# Reading a nanobody interface with a Verrucomicrobiota sorting-domain protein

The target was a T9SS type A sorting domain-containing protein from Verrucomicrobiota, possibly one domain of it.

Target sequence: MKHSLLKTLAILILAGSSIGTAAAEGPLPFEVKVGDQAATHKAGEPFAQIEKPVAADAGISIGNKAEMTIINVHKTAADGVTPDQSAQTAIIILQGTNAGKLDQTMDKQKLSPGKYLLSISSGENTATIKFEVK

Starting nanobody (VHH): EVQLVESGGGLVQPGGSLRLSCAASGSISGINMMAWYRQAPGKGRELVAGIFNGRYIVYADSVKGRFTISRDNAKNTLYLQMNSLRPEDTAVYYCAFVNFGTSPYGMDKYWGQGTLVTVSS

The two are predicted to dock like this:
């Protein structure tokens, strides 16, 4: 597991893309809003975050101009940062738009209450934020 | 760890066709996106086509109706059939396999070294 993360970091750096550790700890390369909340990064935190729980159908908006934005939503362990390897990922594709909703997954599944990560790839930029669904 | 090798690029006249292949070796456990990207001179790398969760297919608007992504699970190979090629399709094409959401840092993305497609008269 850790060796895969290190390989990913090296590959993305060589290709000019952001990966794992570096992307998770840096400032957001674009604004991310979920519901009425903007994601903020607090010093010492591994990810930017949405402070208050959101509805399972909350809106998402991305402050990056790109033809296509890929959003992965993955439930985490109780720590709010470690992905739950037993949970299915939900994928949201924003094509021709920078806005959508959490319930617009390709599988048409609604998110259950719990802690999650949003992993966003938009153009050449990536971001990961943590949030909670009520 | 996944290693990806692209092939099938070359020089072709406008209106021609090429078929790109991407052979994967190593474990693809946890990979939930298989895609082709391209990078033209002076531009950023852009998604051309992707297969998500082994079933959902997406194309960039610029290639819809001309390009077809497919895979051969028995050979761990991803394909891009490119028809009706235009000069603006000239780029280095990269295969990418992505593990979204199972990495402790949000994603693992594996790239090939790229294959050059030149569309010129």
């Amino acid at each position: 597991m850790k060796h895969s993360l290190l390989k990913t970091l090296a590959i993305l750096i060589l290709a000019g893309s952001s990966i794992g550790t570096a992307a998770a700890e840096g400032p957001l390369p674009f604004e991310v809003k979920v519901g009425d909340q903007a994601a903020t990064h607090k010093a010492g935190e591994p990810f930017a975050q949405i402070e208050k729980p959101v509805a399972a159908d909350a809106g998402i908006s991305i402050g990056n101009k790109a033809e296509m934005t890929i959003i992965n939503v993955h439930k985490t362990a109780a720590d709010g940062v470690t992905p739950d390897q037993s949970a299915q990922t939900a994928i949201i594709i924003l094509q021709g738009t920078n806005a959508g909703k959490l319930d617009q997954t390709m599988d048409k599944q609604k998110l259950s209450p719990g802690k999650y990560l949003l992993s966003i790839s938009s153009g050449e930029n990536t971001a990961t934020i943590k949030f909670e669904v009520k | 760890e996944v290693q990806l090798v692209e092939s099938g690029g070359g020089l072709v006249q406008p209106g021609g066709s090429l078929r790109l292949s991407c052979a994967a070796s190593g474990s693809i456990s946890g990979i939930n996106m298989m895609a082709w990207y391209r990078q033209a001179p002076g531009k950023g790398r852009e998604l051309v086509a992707g297969i998500f969760n082994g079933r959902y297919i997406v194309y960039a608007d610029s290639v819809k109706g001309r390009f077809t992504i497919s895979r051969d699970n028995a050979k761990n190979t991803l394909y891009l059939q490119m028809n009706s090629l235009r000069p603006e399709d000239t780029a280095v094409y990269y295969c990418a396999f992505v593990n979204f959401g199972t990495s402790p840092y949000g994603m693992d993305k594996y790239w090939g070294q790229g294959t050059l497609v030149t569309v010129s008269s």

Residues are numbered sequentially along each chain, without an antibody numbering scheme. All structures and binding effects here were computed, not measured, and may be mistaken.

The site was largely a face of target strands, with nonpolar Met68, Ile70, Ile91 and Ile93 beside polar Asn72, Gln95 and Ser119. Binder Met33, Leu47, Phe52 and Val58 covered the nonpolar patch, while binder Tyr56 lay against target Met106 and Asp107. From CDR3, Phe100 rested on target Ile70 and Asn72. Each candidate changed the binder and was compared with the working design, the best so far.

## 1. Phe52Asn/Tyr56Phe/Asp108Asn

Predicted affinity was far lower. In CDR2, Phe52 had covered target Ile70, Ile91 and Ile93, and Tyr56 had met target Met106 and Asp107; CDR3's Asp108 had no stable partner. The candidate could not be placed reliably. A small amide is a poor match for isoleucines, making Phe52Asn a suspect, though its effect was not isolated.

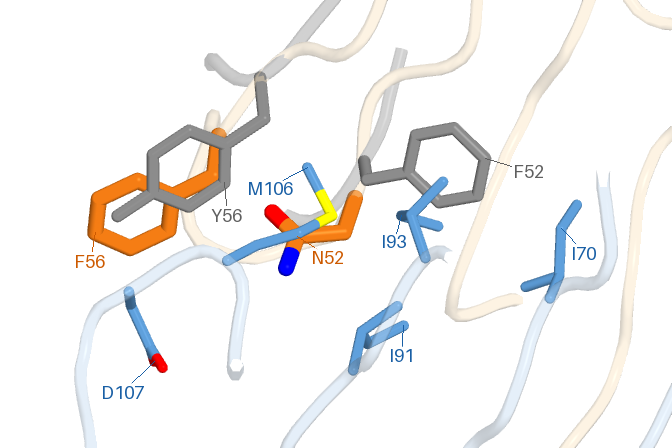
Phe52Asn and Tyr56Phe near target Ile70, Ile91, Ile93, Met106 and Asp107, with old side chains gray, new ones orange and target residues blue. Dashes in these pictures mark polar contacts in a single prediction; the discussion ignores those that don't recur across predictions.

## 2. Val58Thr/Tyr59Gly/Gly101Glu

The calculation strongly disfavored this candidate and gave no dependable pose. In CDR2, Val58 had sat against target Met68 and Ile93, and Tyr59's backbone had hydrogen-bonded to target Gln95. Glycine may have loosened that backbone. In CDR3, glutamate may have been hard to bury where Gly101 had grazed target Asn72 and His74.

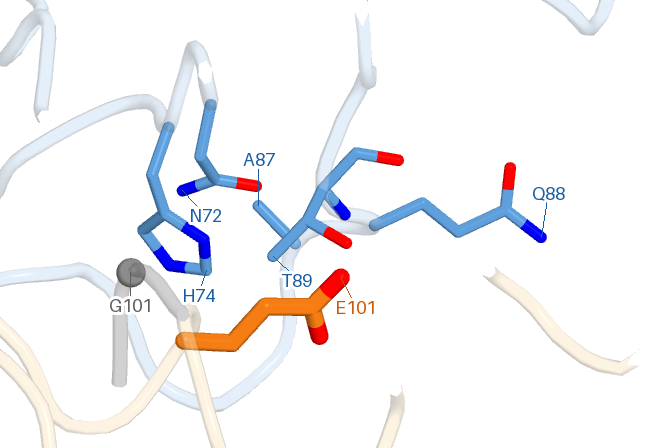
Gly101Glu, laid onto the earlier pose, near target Asn72, His74 and Thr89.

## 3. Phe52Trp/Phe100Gln/Asp108His

This candidate was expected to be a much weaker binder, and its placement was uncertain. Both rings that had met target Ile70 were altered: Phe52 grew bulkier and Phe100 became polar. Either could have disturbed the nonpolar contact, and the histidine's share was unknown.

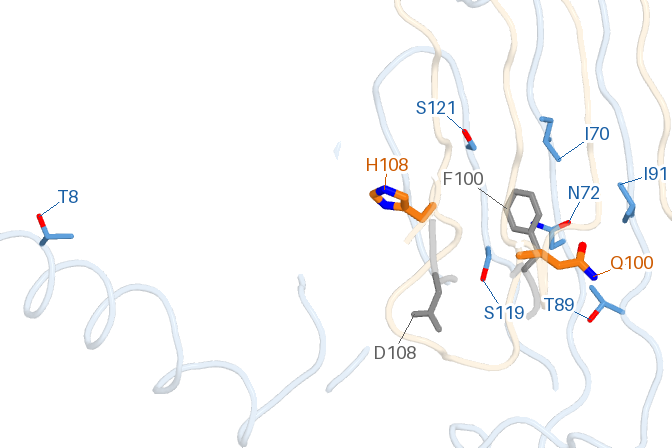
Phe100Gln and Asp108His, with target Thr8, Ile70, Asn72 and Ser119.

## 4. Tyr56His/Phe100Val/Asp108Arg

Predicted affinity was essentially unchanged. His56 kept tyrosine's packing and added hydrogen bonds to target Asp107 and the backbone of target Met106, while binder Arg55 gained a salt bridge to that aspartate. Val100 still touched target Asn72 but no longer reached Ile70, and Arg108 found no steady partner. Gains and losses may have cancelled.

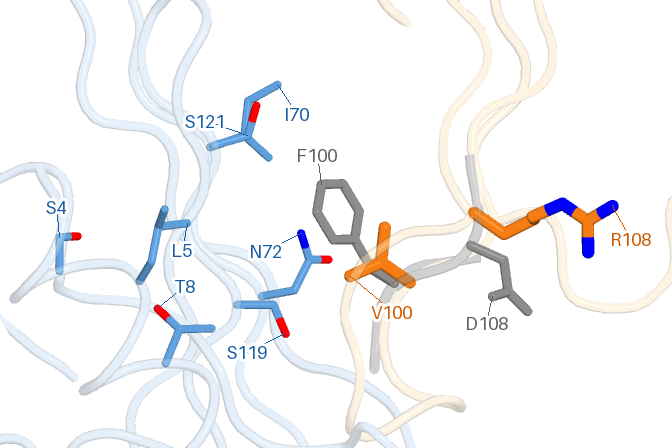
Phe100Val and Asp108Arg, with target Leu5, Thr8, Ile70 and Asn72.

## 5. Gly101Phe

The calculation had no clear preference. Where glycine had made only glancing contact, the ring lay against target Asn72, His74, Pro83, Thr89, Leu117 and Ser119. However, the pose shifted and binder Asn32 lost its hydrogen bond to target Thr89. The added packing may have been offset by the rearrangement.

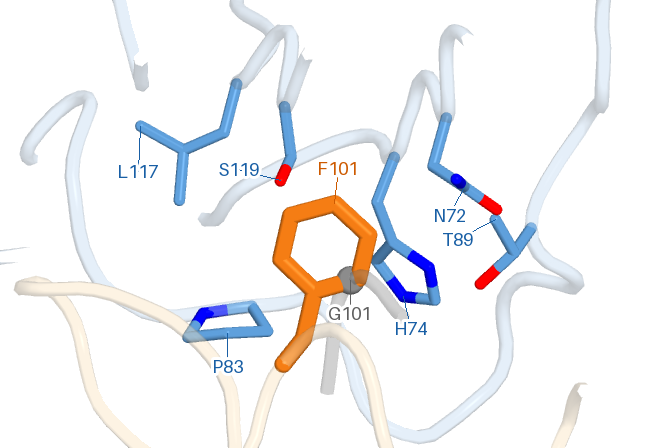
Gly101Phe among target Asn72, His74, Pro83, Thr89, Leu117 and Ser119.

## 6. Tyr110Ile

This candidate was expected to bind about as well as the working design. Neither side chain at this CDR3 position engaged the target consistently, which probably explains the indifference. Binder Asn32 again lost its bond to target Thr89, suggesting that bond mattered little.

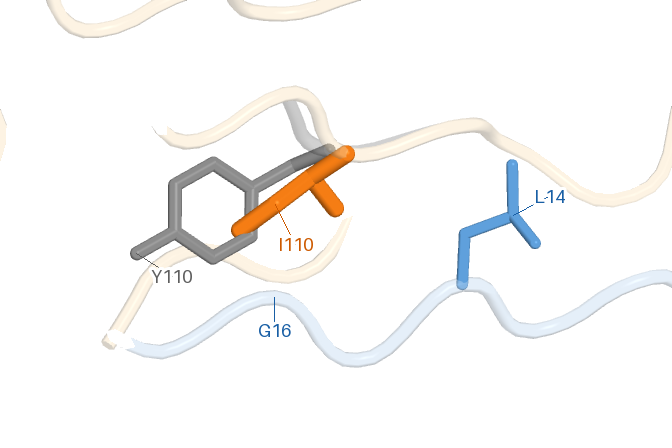
Tyr110Ile, with the old binder laid onto the new pose, and target Leu14 and Gly16.

## 7. Val58Arg

Predicted affinity was higher. Valine had touched target Met68 and Ile93; arginine gave up Met68, kept Ile93 and reached Met106. It formed no salt bridge, so its long aliphatic stem may have been the useful part. In the framework, binder Arg45 gained packing on target Glu124, and binder Asp61 a backbone hydrogen bond with target Glu67. This candidate replaced the starting nanobody as the working design.

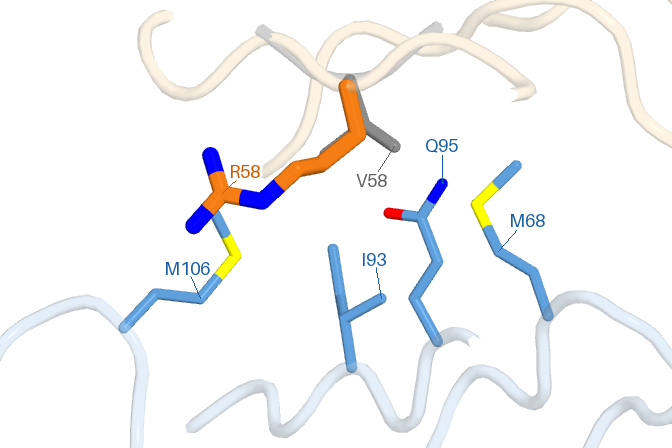
Val58Arg beside target Met68, Ile93, Gln95 and Met106.

## 8. Met33Asn/Asn53Ala/Arg58Gly

These changes were heavily disfavored by the calculation. Asn33 in CDR1 lost methionine's contact with target Ile70, Ala53 only brushed target Ile91 where asparagine had packed, and Gly58 left target Ile93 and Met106. The pose moved, and binder Phe100 and Thr102 lost backbone hydrogen bonds to target Asn72 and Gln85, respectively. Together, the shorter residues probably left the nonpolar patch poorly covered.

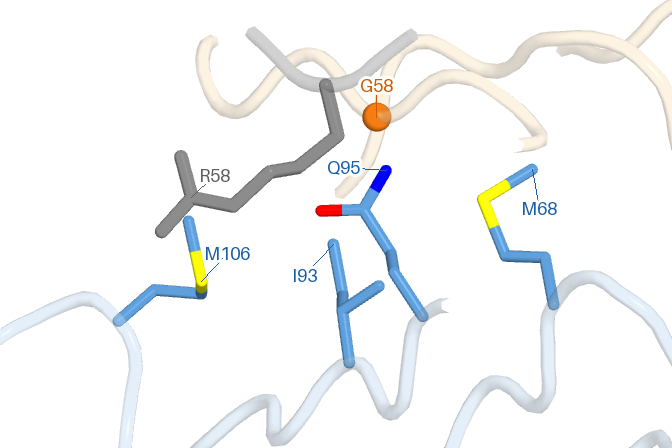
Arg58Gly beside target Met68, Ile93, Gln95 and Met106.

## 9. Ser103Asp/Tyr105Ile/Lys109Arg

A weaker binder was expected from this CDR3 combination. Ser103 had grazed target Pro83, whereas aspartate formed a salt bridge with target Lys2. Ile105, like tyrosine, made only light contact. Arg109 kept lysine's hydrogen bond to target Ser121 and added one to the backbone of target Glu124. Against these gains, binder Gly106 lost its backbone hydrogen bond to target Ser119, which may have mattered more.

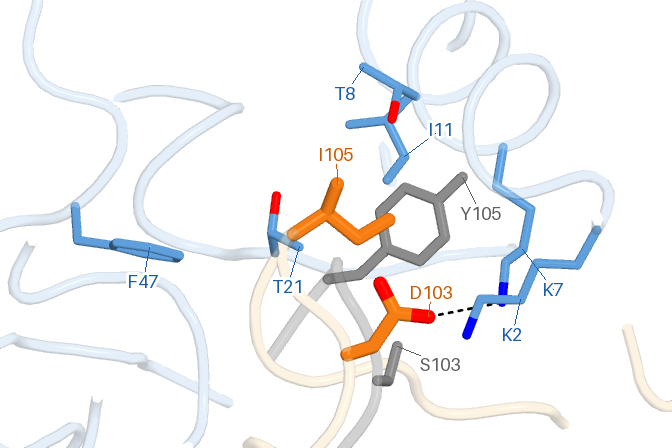
Tyr105Ile and Ser103Asp near target Lys2, Lys7 and Phe47.

## 10. Ser103Asn

Predicted affinity fell. Asparagine had no lasting target contact, and although binder Gly101 gained a backbone hydrogen bond to target His74, the bond from binder Gly106 to target Ser119 disappeared again. Both replacements of Ser103 shared that loss, suggesting that the small serine supported the loop's shape.

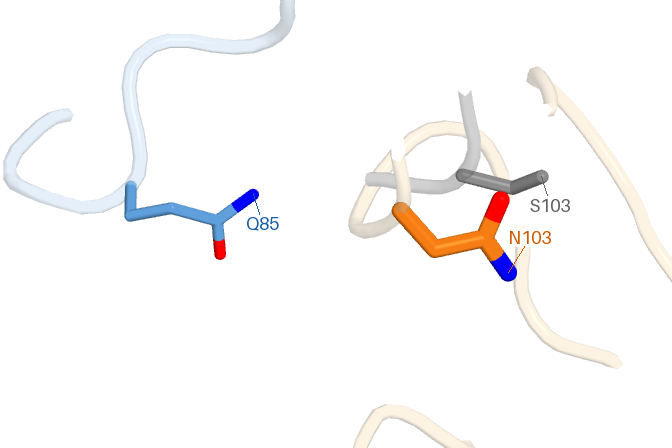
Ser103Asn near target Gln85.

## 11. Asn53Pro/Tyr56Arg/Arg58Thr

The candidate was expected to be a far weaker binder, and no trustworthy pose emerged. The original CDR2 residues had together covered target Ile91, Ile93, Met106 and Asp107. Proline may have distorted the loop, arginine removed an aromatic ring, and threonine lacked the earlier reach at position 58. Their effects could not be separated.

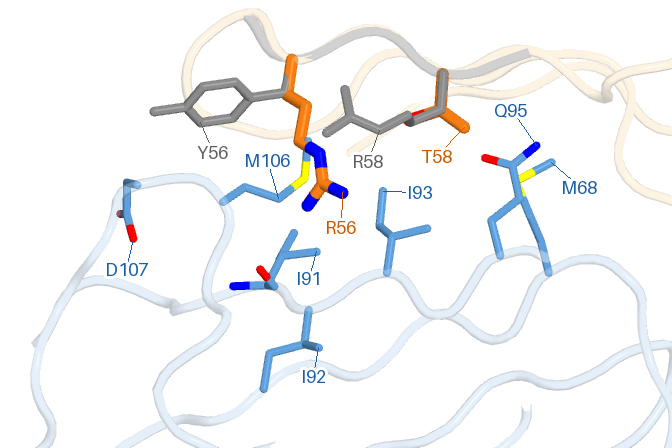
Tyr56Arg and Arg58Thr, laid onto the earlier pose, near target Ile93, Met106 and Asp107.

## 12. Ser29Thr

The calculation was indifferent to this change. Neither residue at this CDR1 position held a target contact, so the extra methyl group probably had nothing to act on.

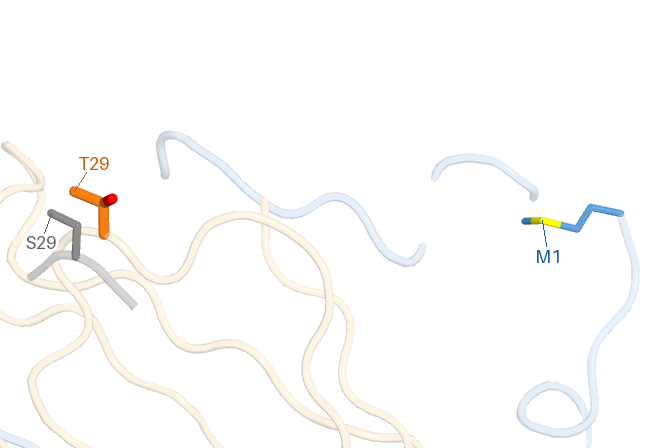
Ser29Thr, shown with target Met1.

## 13. Ser29Arg/Phe52Trp/Lys109His

Predicted affinity dropped sharply. Arg29, like serine, had no stable partner. Trp52 still met target Ile70, Ile91 and Ile93, but the pose shifted: binder Met33 left target Ile70, and binder Phe100 lost its backbone bond to target Asn72 and its packing on target Ser121. His109 also lacked lysine's hydrogen bond to that serine. The larger ring may have displaced the binder, though it was never tested alone.

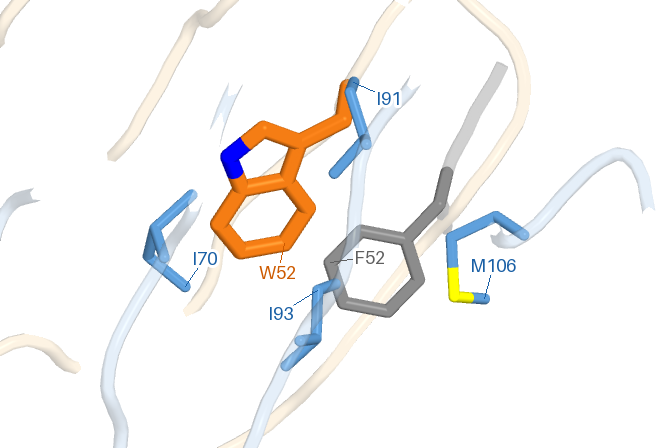
Phe52Trp against target Ile70, Ile91, Ile93 and Met106.

## 14. Ile31Asn

This CDR1 change was disfavored by the calculation. Isoleucine had no steady target contact, while asparagine hydrogen-bonded to target Thr89. Yet the pose moved, binder Arg45 lost its packing on target Glu124, and binder Phe100 again lost its hold on the target through the Asn72 backbone bond and Ser121 packing. The new bond seems to have been a poor trade.

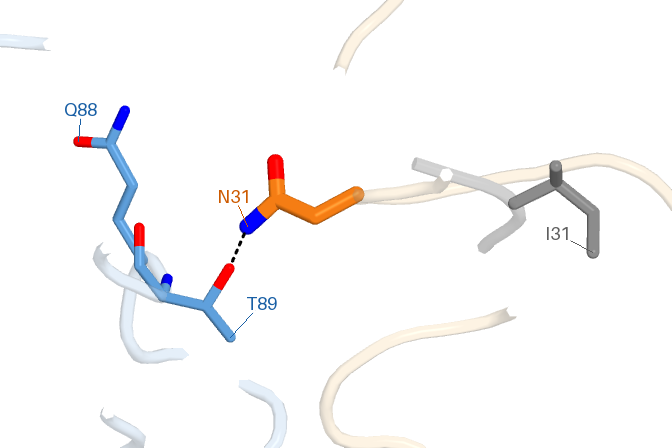
Ile31Asn, with the old binder laid onto the new pose, near target Gln88 and Thr89.

## 15. Asn53Asp/Pro104Leu/Asp108Glu

This candidate was expected to be a stronger binder. The new side chains made only faint contacts: Asp53 with target Thr89 and Ile91, Leu104 with target Thr82 and Pro83, and Glu108 with target Ala15. These do not explain the gain. Elsewhere, binder Phe100 added packing on target Ile120, binder Glu46 no longer lay near the like-charged target Glu67, and binder Tyr56 lost its packing on target Asp107. The benefit may have been indirect, and all three changes were kept together.

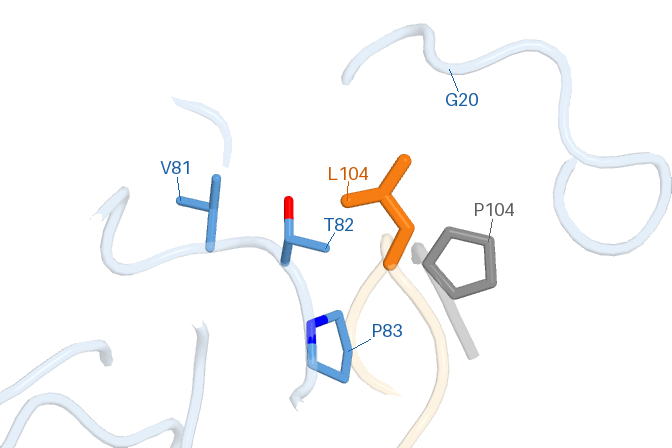
Pro104Leu, with the old binder laid onto the new pose, near target Val81, Thr82 and Pro83.

## The final design and what the target wants

The best design overall carried Asn53Asp/Val58Arg/Pro104Leu/Asp108Glu. Its predicted affinity was far higher than that of the start, with moderate confidence in the modelled interface.

Final sequence: EVQLVESGGGLVQPGGSLRLSCAASGSISGINMMAWYRQAPGKGRELVAGIFDGRYIRYADSVKGRFTISRDNAKNTLYLQMNSLRPEDTAVYYCAFVNFGTSLYGMEKYWGQGTLVTVSS

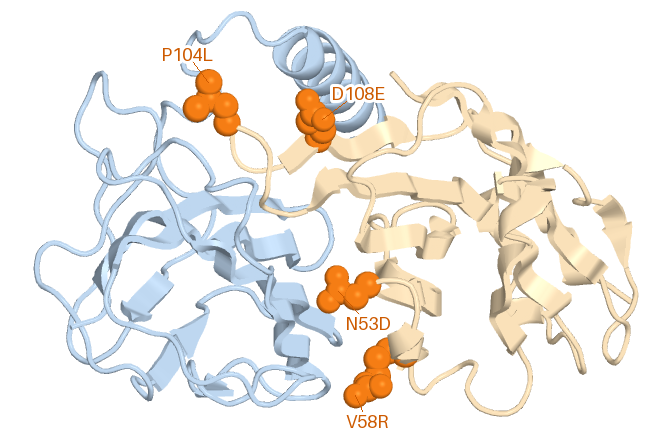
The final complex, with the target pale blue, the binder pale orange and side chains that differ from the start as orange spheres.

The predictions favored nonpolar cover over target Met68, Ile70 and Ile93, supplied by binder Leu47 and Phe52, with a long arginine at binder position 58 and a ring at 56 against target Met106. In CDR3, Phe100 spread across target Ile70 to Asn72 and Ser119 to Ser121, although valine was tolerated in one combination. Binder Met107 packed alongside, and Lys109 hydrogen-bonded to target Ser121.

The calculations argued against swapping Ser103 or Ile31 for asparagine and, less certainly because those changes came in groups, against replacing Phe52 or putting glycine or threonine at 58. New hydrogen bonds or salt bridges did not raise predicted affinity when they came with the loss of CDR3's backbone bonds to target Asn72 or Ser119.